Researcher: The target is a cyclic diguanosine monophosphate-binding protein from Alteromonadales: MQERRQFTRIIYRTPATLNYQGVDYSAELLDLSLKGALIKKPSNWPAACDLDISATLSFQLSSSDIEIEMLVALAHVENSQLGLRCEQIEIDSVTHLKRLIELNMGDEEELYRELEHLSGLAD

The starting binder is a nanobody: QVQLVESGGALVQPGGSLRLSCAASGFTFSEYRMRWYRQAPGKEREWVAGISKSGYYKSYEDSVEGRFTISRDDARNTVYLQMNSLKPEDTAVYYCAAVRPSYTGPNIIYWGQGTQVTVSS

The two are predicted to dock like this:
């Protein structure tokens, strides 16, 4: 049986916002992939929350004004962390997120090709 | 001068429909997420619906999902809330808000003045 390909996970620490049921929680992104994210649990996180309820995770790419938005669902709640499963990524965000992951892997040739295809989205 | 002006609030019968509008000026509308909140007398303001900058992601509070639809028209700098199958529990002042996250400090939030929706037979 062939091993399934996994999305690359990177350690990427940056301030983030999680909008859950209309409330903006200040959070810290801990790691990231196209499949999901791990964030530090906000200090004001509600004691009772529903898993699999959709939320929006957003953060800004360092050294740019580009904002990444992801539709996520709570996958698990721990004492200090929230695990988020990615449900949808807008195509513009996918491009930027792939670039972020490739820069952390040092694959500049692939990144350069992606930028040429998406020149209208480079801000 | 930032302004958010809601309109379309009215008295309607249960089961009826209303469409709220929120016209924005004084900021770059396409860079803001838009949300609707409501506040019934004696209660805290609660979130109702939200729409992302692109309009691609929409979200709703559980009690309104399937009945309310949020949309935005960036050419007219306006966000809408289509409210169908209205119930007495939907009676409230409805506020729109424009939100831009600030990752170095507090979020930037602008509020409208509100429009009254009353659902009564």
């Amino acid at each position: 049986m062939q091993e399934r390909r996994q999305f690359t996970r990177i350690i990427y620490r940056t301030p983030a916002t999680l909008n859950y049921q209309g409330v903006d929680y200040s959070a810290e992104l801990l790691d990231l992939s196209l499949k999901g994210a791990l964030i530090k649990k906000p200090s004001n996180w509600p004691a009772a929350c529903d898993l699999d309820i959709s939320a929006t995770l957003s953060f800004q790419l360092s050294s740019s004004d580009i904002e990444i938005e992801m539709l996520v669902a709570l996958a698990h709640v721990e004492n200090s962390q929230l695990g988020l499963r990615c449900e949808q990524i807008e195509i513009d965000s996918v491009t930027h997120l792939k670039r972020l992951i490739e820069l952390n892997m040092g694959d500049e040739e692939e990144l350069y090709r992606e930028l040429e295809h998406l020149s209208g989205l480079a801000d | 001068q930032v302004q958010l002006v809601e309109s379309g609030g009215a008295l309607v019968q249960p089961g009826g429909s209303l469409r709220l509008s929120c016209a924005a000026s004084g900021f770059t509308f396409s860079e803001y997420r838009m949300r609707w909140y409501r506040q019934a007398p004696g209660k805290e303001r609660e979130w109702v619906a939200g729409i992302s900058k692109s309009g691609y992601y929409k979200s709703y509070e559980d009690s309104v999902e399937g009945r309310f639809t949020i949309s935005r028209d960036d050419a007219r700098n306006t966000v809408y809330l289509q409210m169908n199958s209205l119930k007495p529990e939907d009676t409230a002042v409805y506020y729109c808000a424009a939100v831009r996250p600030s990752y170095t400090g507090p979020n930037i939030i602008y509020w409208g003045q509100g429009t009254q929706v009353t659902v009564s037979s």

Where do they meet?

Modeller: Mostly on the target's strands, across a face with several acidic residues. Numbering is sequential along each chain, with no antibody scheme. In the binder's CDR1, Arg33 forms salt bridges with target Glu67 and Glu69, and Arg35 with target Asp24. In CDR2, Lys53 pairs with target Glu67, while Ser54, Tyr56 and Tyr57 gather around target Glu90. CDR3 adds Tyr103 and Asn107, and framework residues Tyr37 and Trp47 meet the target loop around Gly22. All structures and binding effects here are computed estimates, untested by experiment.

Researcher: What does Ser52Arg do in the binder's CDR2?

Modeller: Predicted binding is reduced, so the start remains the incumbent, the best design so far. Ser52 only grazes target Glu69. Arginine might seem a natural partner for that acid, but the variant has no reliable pose, possibly because the long side chain lacks room.

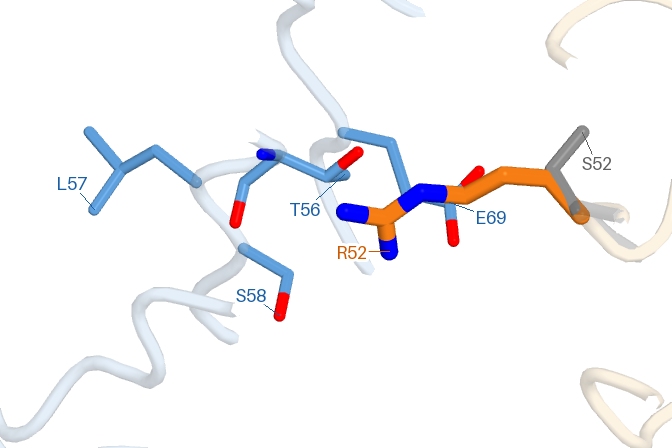
Ser52Arg is overlaid on the earlier pose, with the old side chain gray, the new one orange, and target Thr56, Leu57, Ser58 and Glu69 blue. The close-ups each come from a single predicted structure, whose polar contacts are dashed; the text goes by what most predictions agree on, which may be fewer bonds.

Researcher: And Tyr103Ile/Asn107Ser in CDR3?

Modeller: This variant ranks lower. Binder Tyr103 lies against target Pro15, Ala16, Ser58, Phe59, Gln60 and Glu67, hydrogen bonding to Ser58 and Glu67, while binder Asn107 bonds to target Asp24. The replacements cannot be placed confidently, and the comparison does not separate their effects.

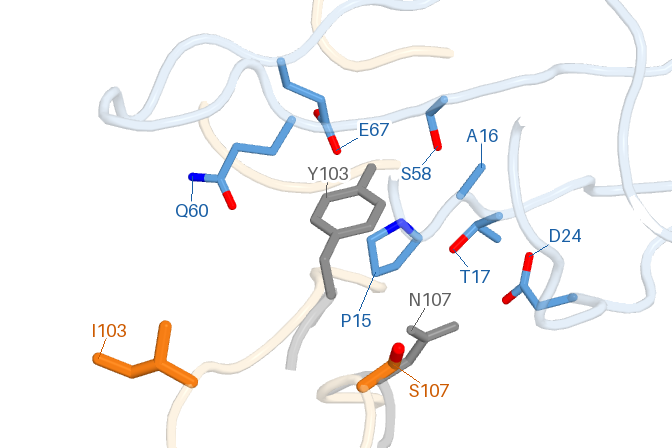
Tyr103Ile/Asn107Ser is overlaid on the earlier pose near target Pro15, Asp24, Ser58 and Glu67.

Researcher: What about Tyr56Phe/Ile109Tyr, spanning CDR2 and CDR3?

Modeller: Computed binding goes up, and both mutations are carried forward. Phe56 keeps the old ring's packing against target Glu90 and adds Gln88. Ile109 has no stable target contact, whereas Tyr109 hydrogen bonds to target Asp24. Meanwhile binder Asn107 loses its bond to that aspartate, and binder Tyr57 stops packing against target Glu90. Either mutation could account for the gain.

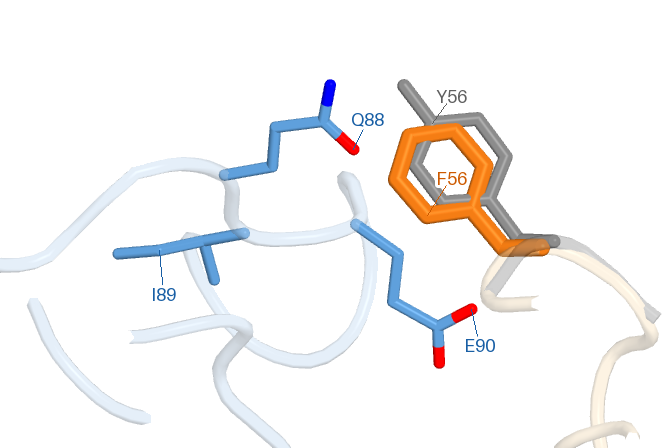
Tyr56Phe is shown beside target Gln88, Ile89 and Glu90.

Researcher: What if Phe56Tyr puts the hydroxyl back?

Modeller: That is expected to be a weaker binder. Tyr56 touches target Gln88 and hydrogen bonds to it, but leaves target Glu90, against which binder Ser54 now rests. With Tyr109 held constant, phenylalanine is therefore preferred, perhaps because ring packing on that glutamate is worth more than the added bond.

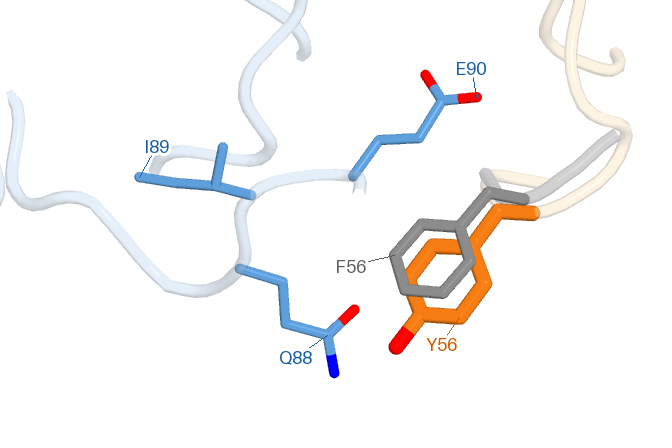
Phe56Tyr appears with target Gln88, Ile89 and Glu90.

Researcher: How does Tyr103Ile fare alone?

Modeller: Predicted binding is sharply reduced, and no dependable pose emerges. Isoleucine is hydrophobic, but it lacks the flat ring and hydroxyl that presumably let tyrosine combine broad packing with hydrogen bonding.

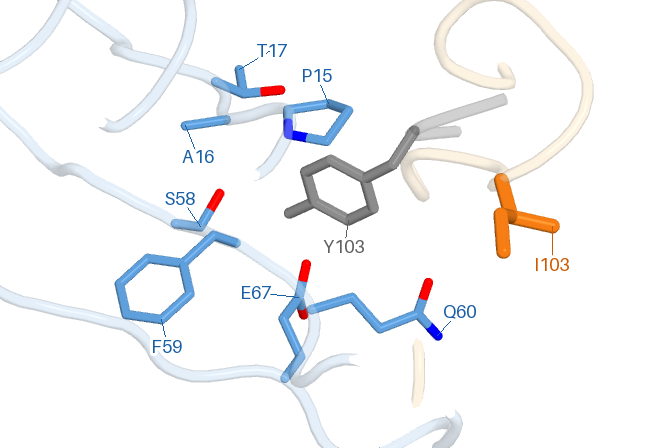
Tyr103Ile is overlaid on the earlier pose among target Pro15, Ser58, Phe59 and Glu67.

Researcher: And Tyr103Leu?

Modeller: It ranks far lower than the incumbent, with its placement uncertain. Leucine branches farther from the backbone than isoleucine, yet its side chain is equally unable to bond to target Ser58 or Glu67.

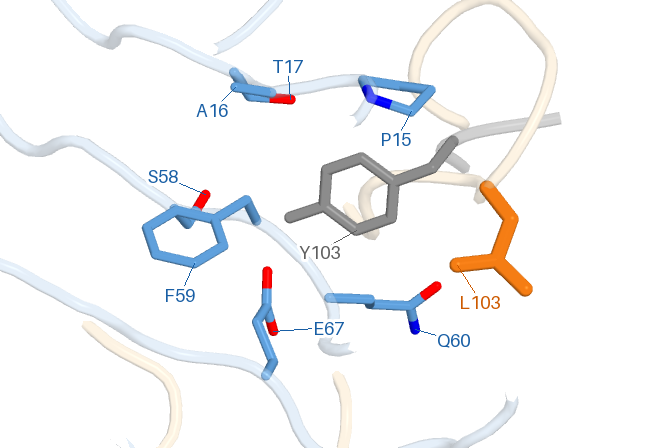
Tyr103Leu is shown with target Pro15, Ser58, Gln60 and Glu67.

Researcher: What happens with Val99Gly, also in CDR3?

Modeller: Computed binding goes down steeply. Val99 merely brushes target Asp24, and glycine makes no lasting contact. Binder Ser54 also loses its hydrogen bond to target Glu90. These changes hardly explain so large a drop; valine may support the shape of CDR3, which flexible glycine would loosen.

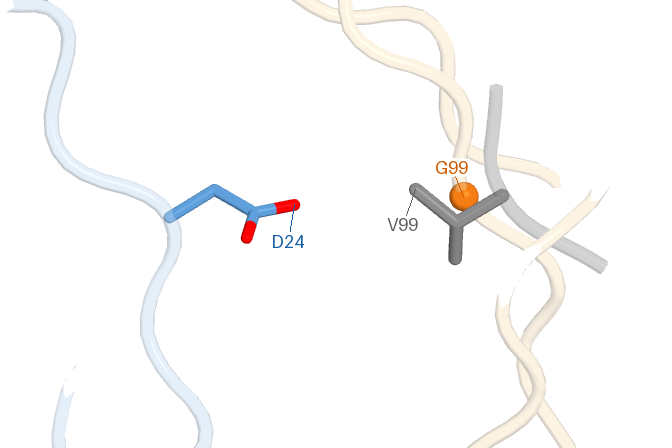
Val99Gly is shown near target Asp24.

Researcher: What about Tyr103Pro?

Modeller: It is predicted to impair binding severely. No trustworthy pose replaces the tyrosine's network of contacts. Proline removes the aromatic side chain and restricts the backbone, and either could matter.

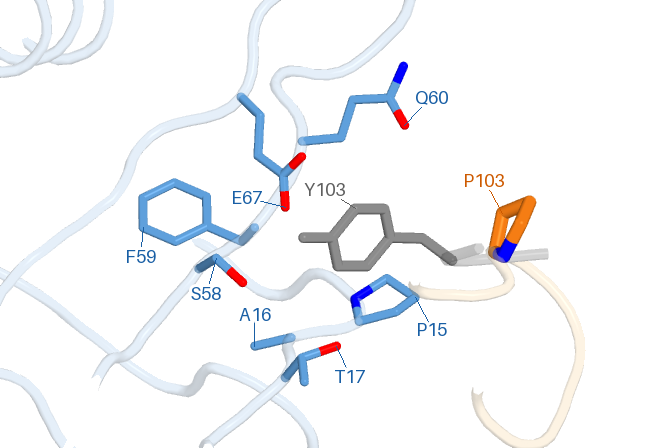
Tyr103Pro appears with target Pro15, Ser58, Gln60 and Glu67.

Researcher: How does Tyr57His do in CDR2?

Modeller: Predicted binding is reduced. Tyr57 rests against target Glu69, Leu71 and Gln88 and hydrogen bonds to the target backbone at Glu69, Gln88 and Glu90. Histidine retains only the Leu71 contact, suggesting that its smaller, polar ring covers this patch poorly.

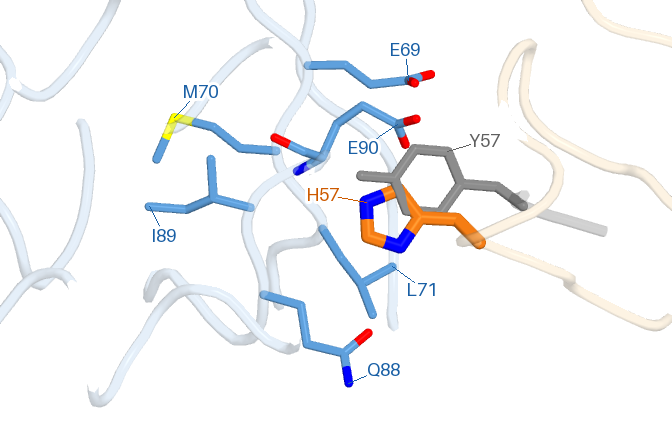
Tyr57His is shown with target Glu69, Leu71, Gln88 and Glu90.

Researcher: And Phe56Lys next door?

Modeller: That is expected to be a much weaker binder. Phe56 lies against target Gln88 and Glu90, whereas the lysine variant cannot be positioned reliably. A positive charge near the glutamate apparently does not substitute for a ring.

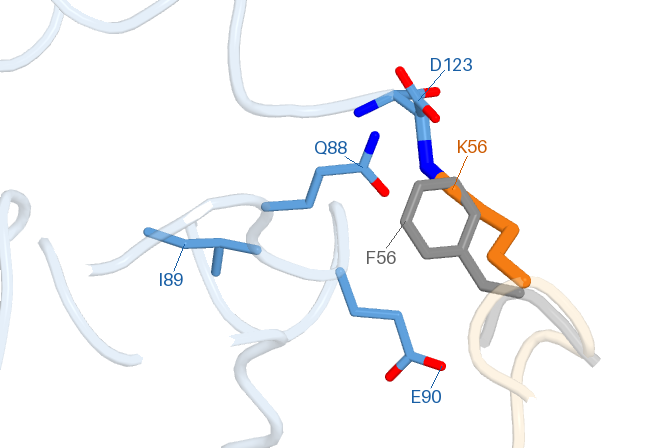
Phe56Lys appears with target Gln88, Ile89, Glu90 and Asp123.

Researcher: What does Ser52Tyr/Tyr103Thr give?

Modeller: It ranks far lower, and its contacts are unresolved. One mutation adds bulk beside target Glu69, and the other removes the ring lying across target Ser58 to Gln60. Crowding, lost packing or both could be responsible.

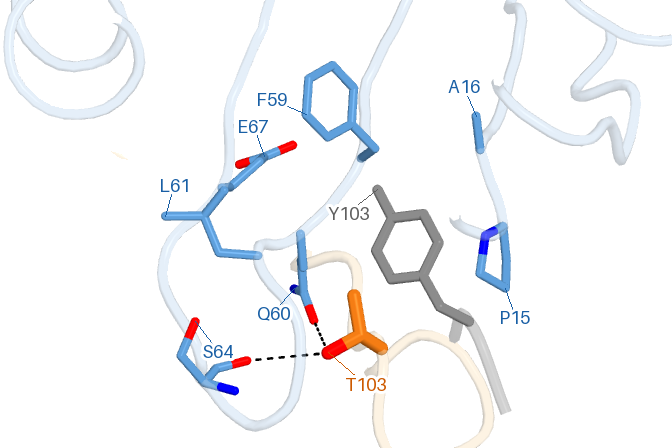
Tyr103Thr is shown with target Pro15, Phe59, Gln60 and Glu67.

Researcher: What about Tyr57Ser?

Modeller: Computed binding goes down. Serine hydrogen bonds to target Thr56, and binder Asn107 regains its bond to target Asp24. That seems too little to offset losing the tyrosine's packing and backbone bonds, along with binder Ser54's bond to target Glu90.

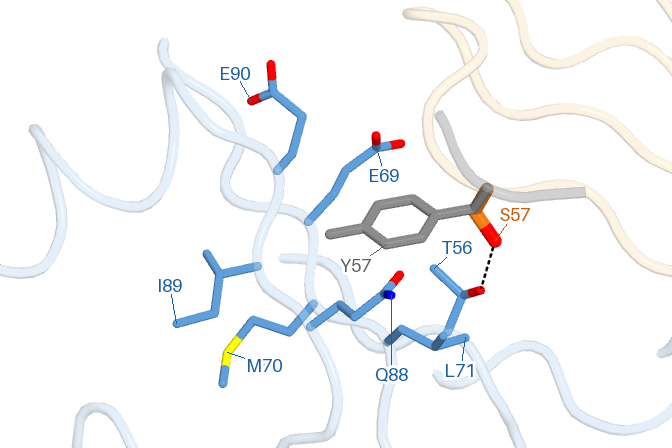
Tyr57Ser appears with target Thr56, Glu69, Leu71 and Glu90.

Researcher: And Tyr57Ile?

Modeller: Predicted binding is improved, making this the incumbent. Isoleucine gives up the tyrosine's backbone bonds but nestles against target Met70, Leu71 and Glu90, and binder Ser52 gains a hydrogen bond to that glutamate. A compact hydrophobic side chain may fit these strands better and let CDR2 settle differently.

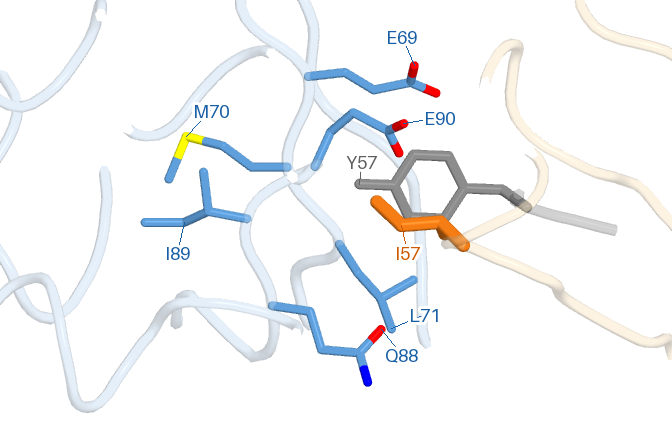
Tyr57Ile is shown with target Met70, Leu71 and Glu90.

Researcher: How does Tyr103Pro behave in this background?

Modeller: It ranks far lower. The tyrosine's extensive contacts shrink to a glancing touch on target Gln60. Binder Pro101 gains packing against target Glu67, but binder Phe56 loses its contact with target Glu90, so the disturbance appears to extend beyond CDR3.

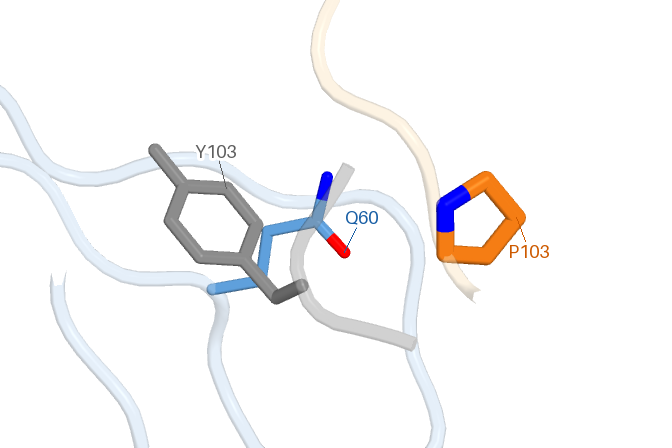
Tyr103Pro is shown near target Gln60, with the old binder overlaid on the new pose.

Researcher: What about Phe56Leu/Tyr103Gly?

Modeller: Computed binding goes down heavily, leaving no credible pose. In the incumbent, Phe56 covers target Glu90 and Ile91, while Tyr103 holds the patch around target Ser58. Both rings disappear together, so leucine's own effect is unknown.

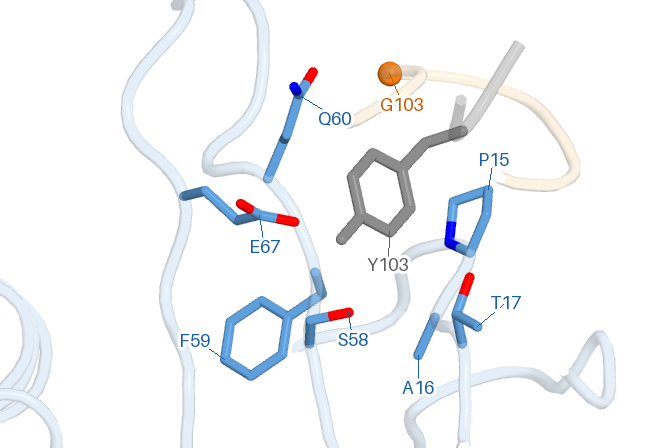
Tyr103Gly appears with target Pro15, Ser58, Phe59 and Glu67.

Researcher: What does Ile57Val do?

Modeller: It is predicted to impair binding. Valine, one carbon smaller, still touches target Leu71 and Glu90 but loses Met70. Reach seems to matter here as well as hydrophobicity.

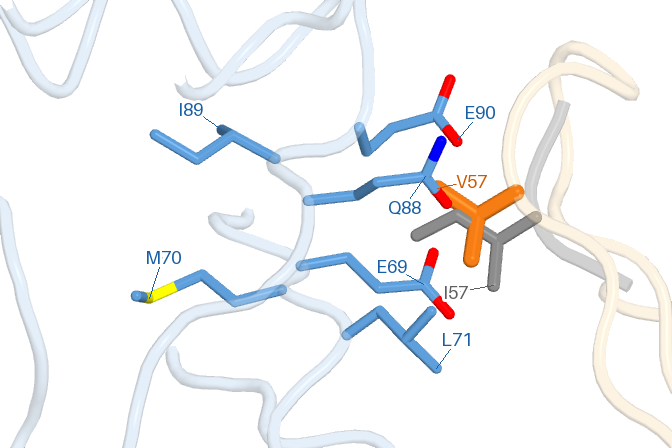
Ile57Val is shown with target Met70, Leu71 and Glu90.

Researcher: And Pro101Ile in CDR3?

Modeller: This is expected to be a stronger binder, and it becomes the incumbent. Pro101 only skims target Thr17, Ser58 and Glu67, whereas isoleucine packs against Thr17. Threonine's methyl group offers a plausible nonpolar partner, though releasing proline's backbone constraint could also help.

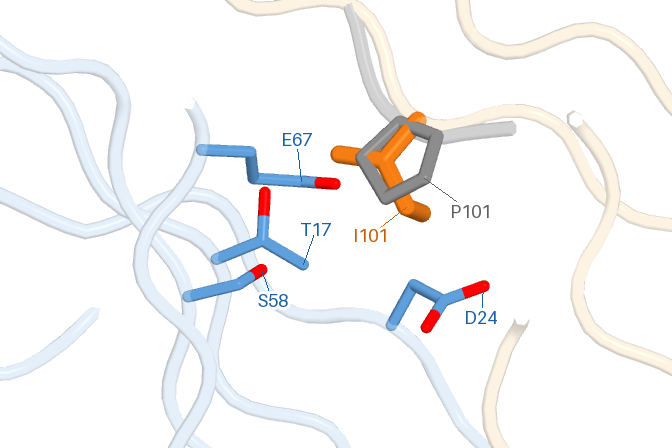
Pro101Ile appears with target Thr17, Asp24, Ser58 and Glu67.

Researcher: Which design is best overall?

Modeller: The one carrying Tyr56Phe/Tyr57Ile/Pro101Ile/Ile109Tyr, which ranks far higher than the start and has a confidently predicted interface: QVQLVESGGALVQPGGSLRLSCAASGFTFSEYRMRWYRQAPGKEREWVAGISKSGFIKSYEDSVEGRFTISRDDARNTVYLQMNSLKPEDTAVYYCAAVRISYTGPNIYYWGQGTQVTVSS

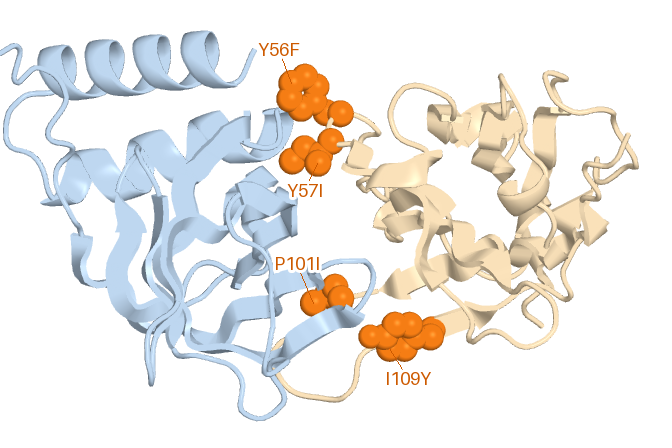
The whole final complex shows the target in pale blue and the binder in pale orange, with side chains that differ from the start as orange spheres.

Researcher: So what does this target want from a binder?

Modeller: The predictions favor polar partners for its acids, combined with well-fitted packing. Binder Arg33, Arg35 and Lys53 supply the salt bridges, and Tyr37 and Trp47 hold the loop around target Gly22, although no variant tests these five. Binder Ser52 and Ser54 hydrogen bond to target Glu90. Binder Tyr109 bonds to target Asp24, but its separate contribution is unknown.

For packing, the predictions favor tyrosine at binder position 103, where every replacement tried ranks lower. They prefer phenylalanine to tyrosine or lysine at 56, isoleucine to the aromatic, polar and shorter alternatives tried at 57, and isoleucine to proline at 101. They argue against a large side chain at 52, glycine in place of Val99, and adding positive charge simply because a target acid is nearby.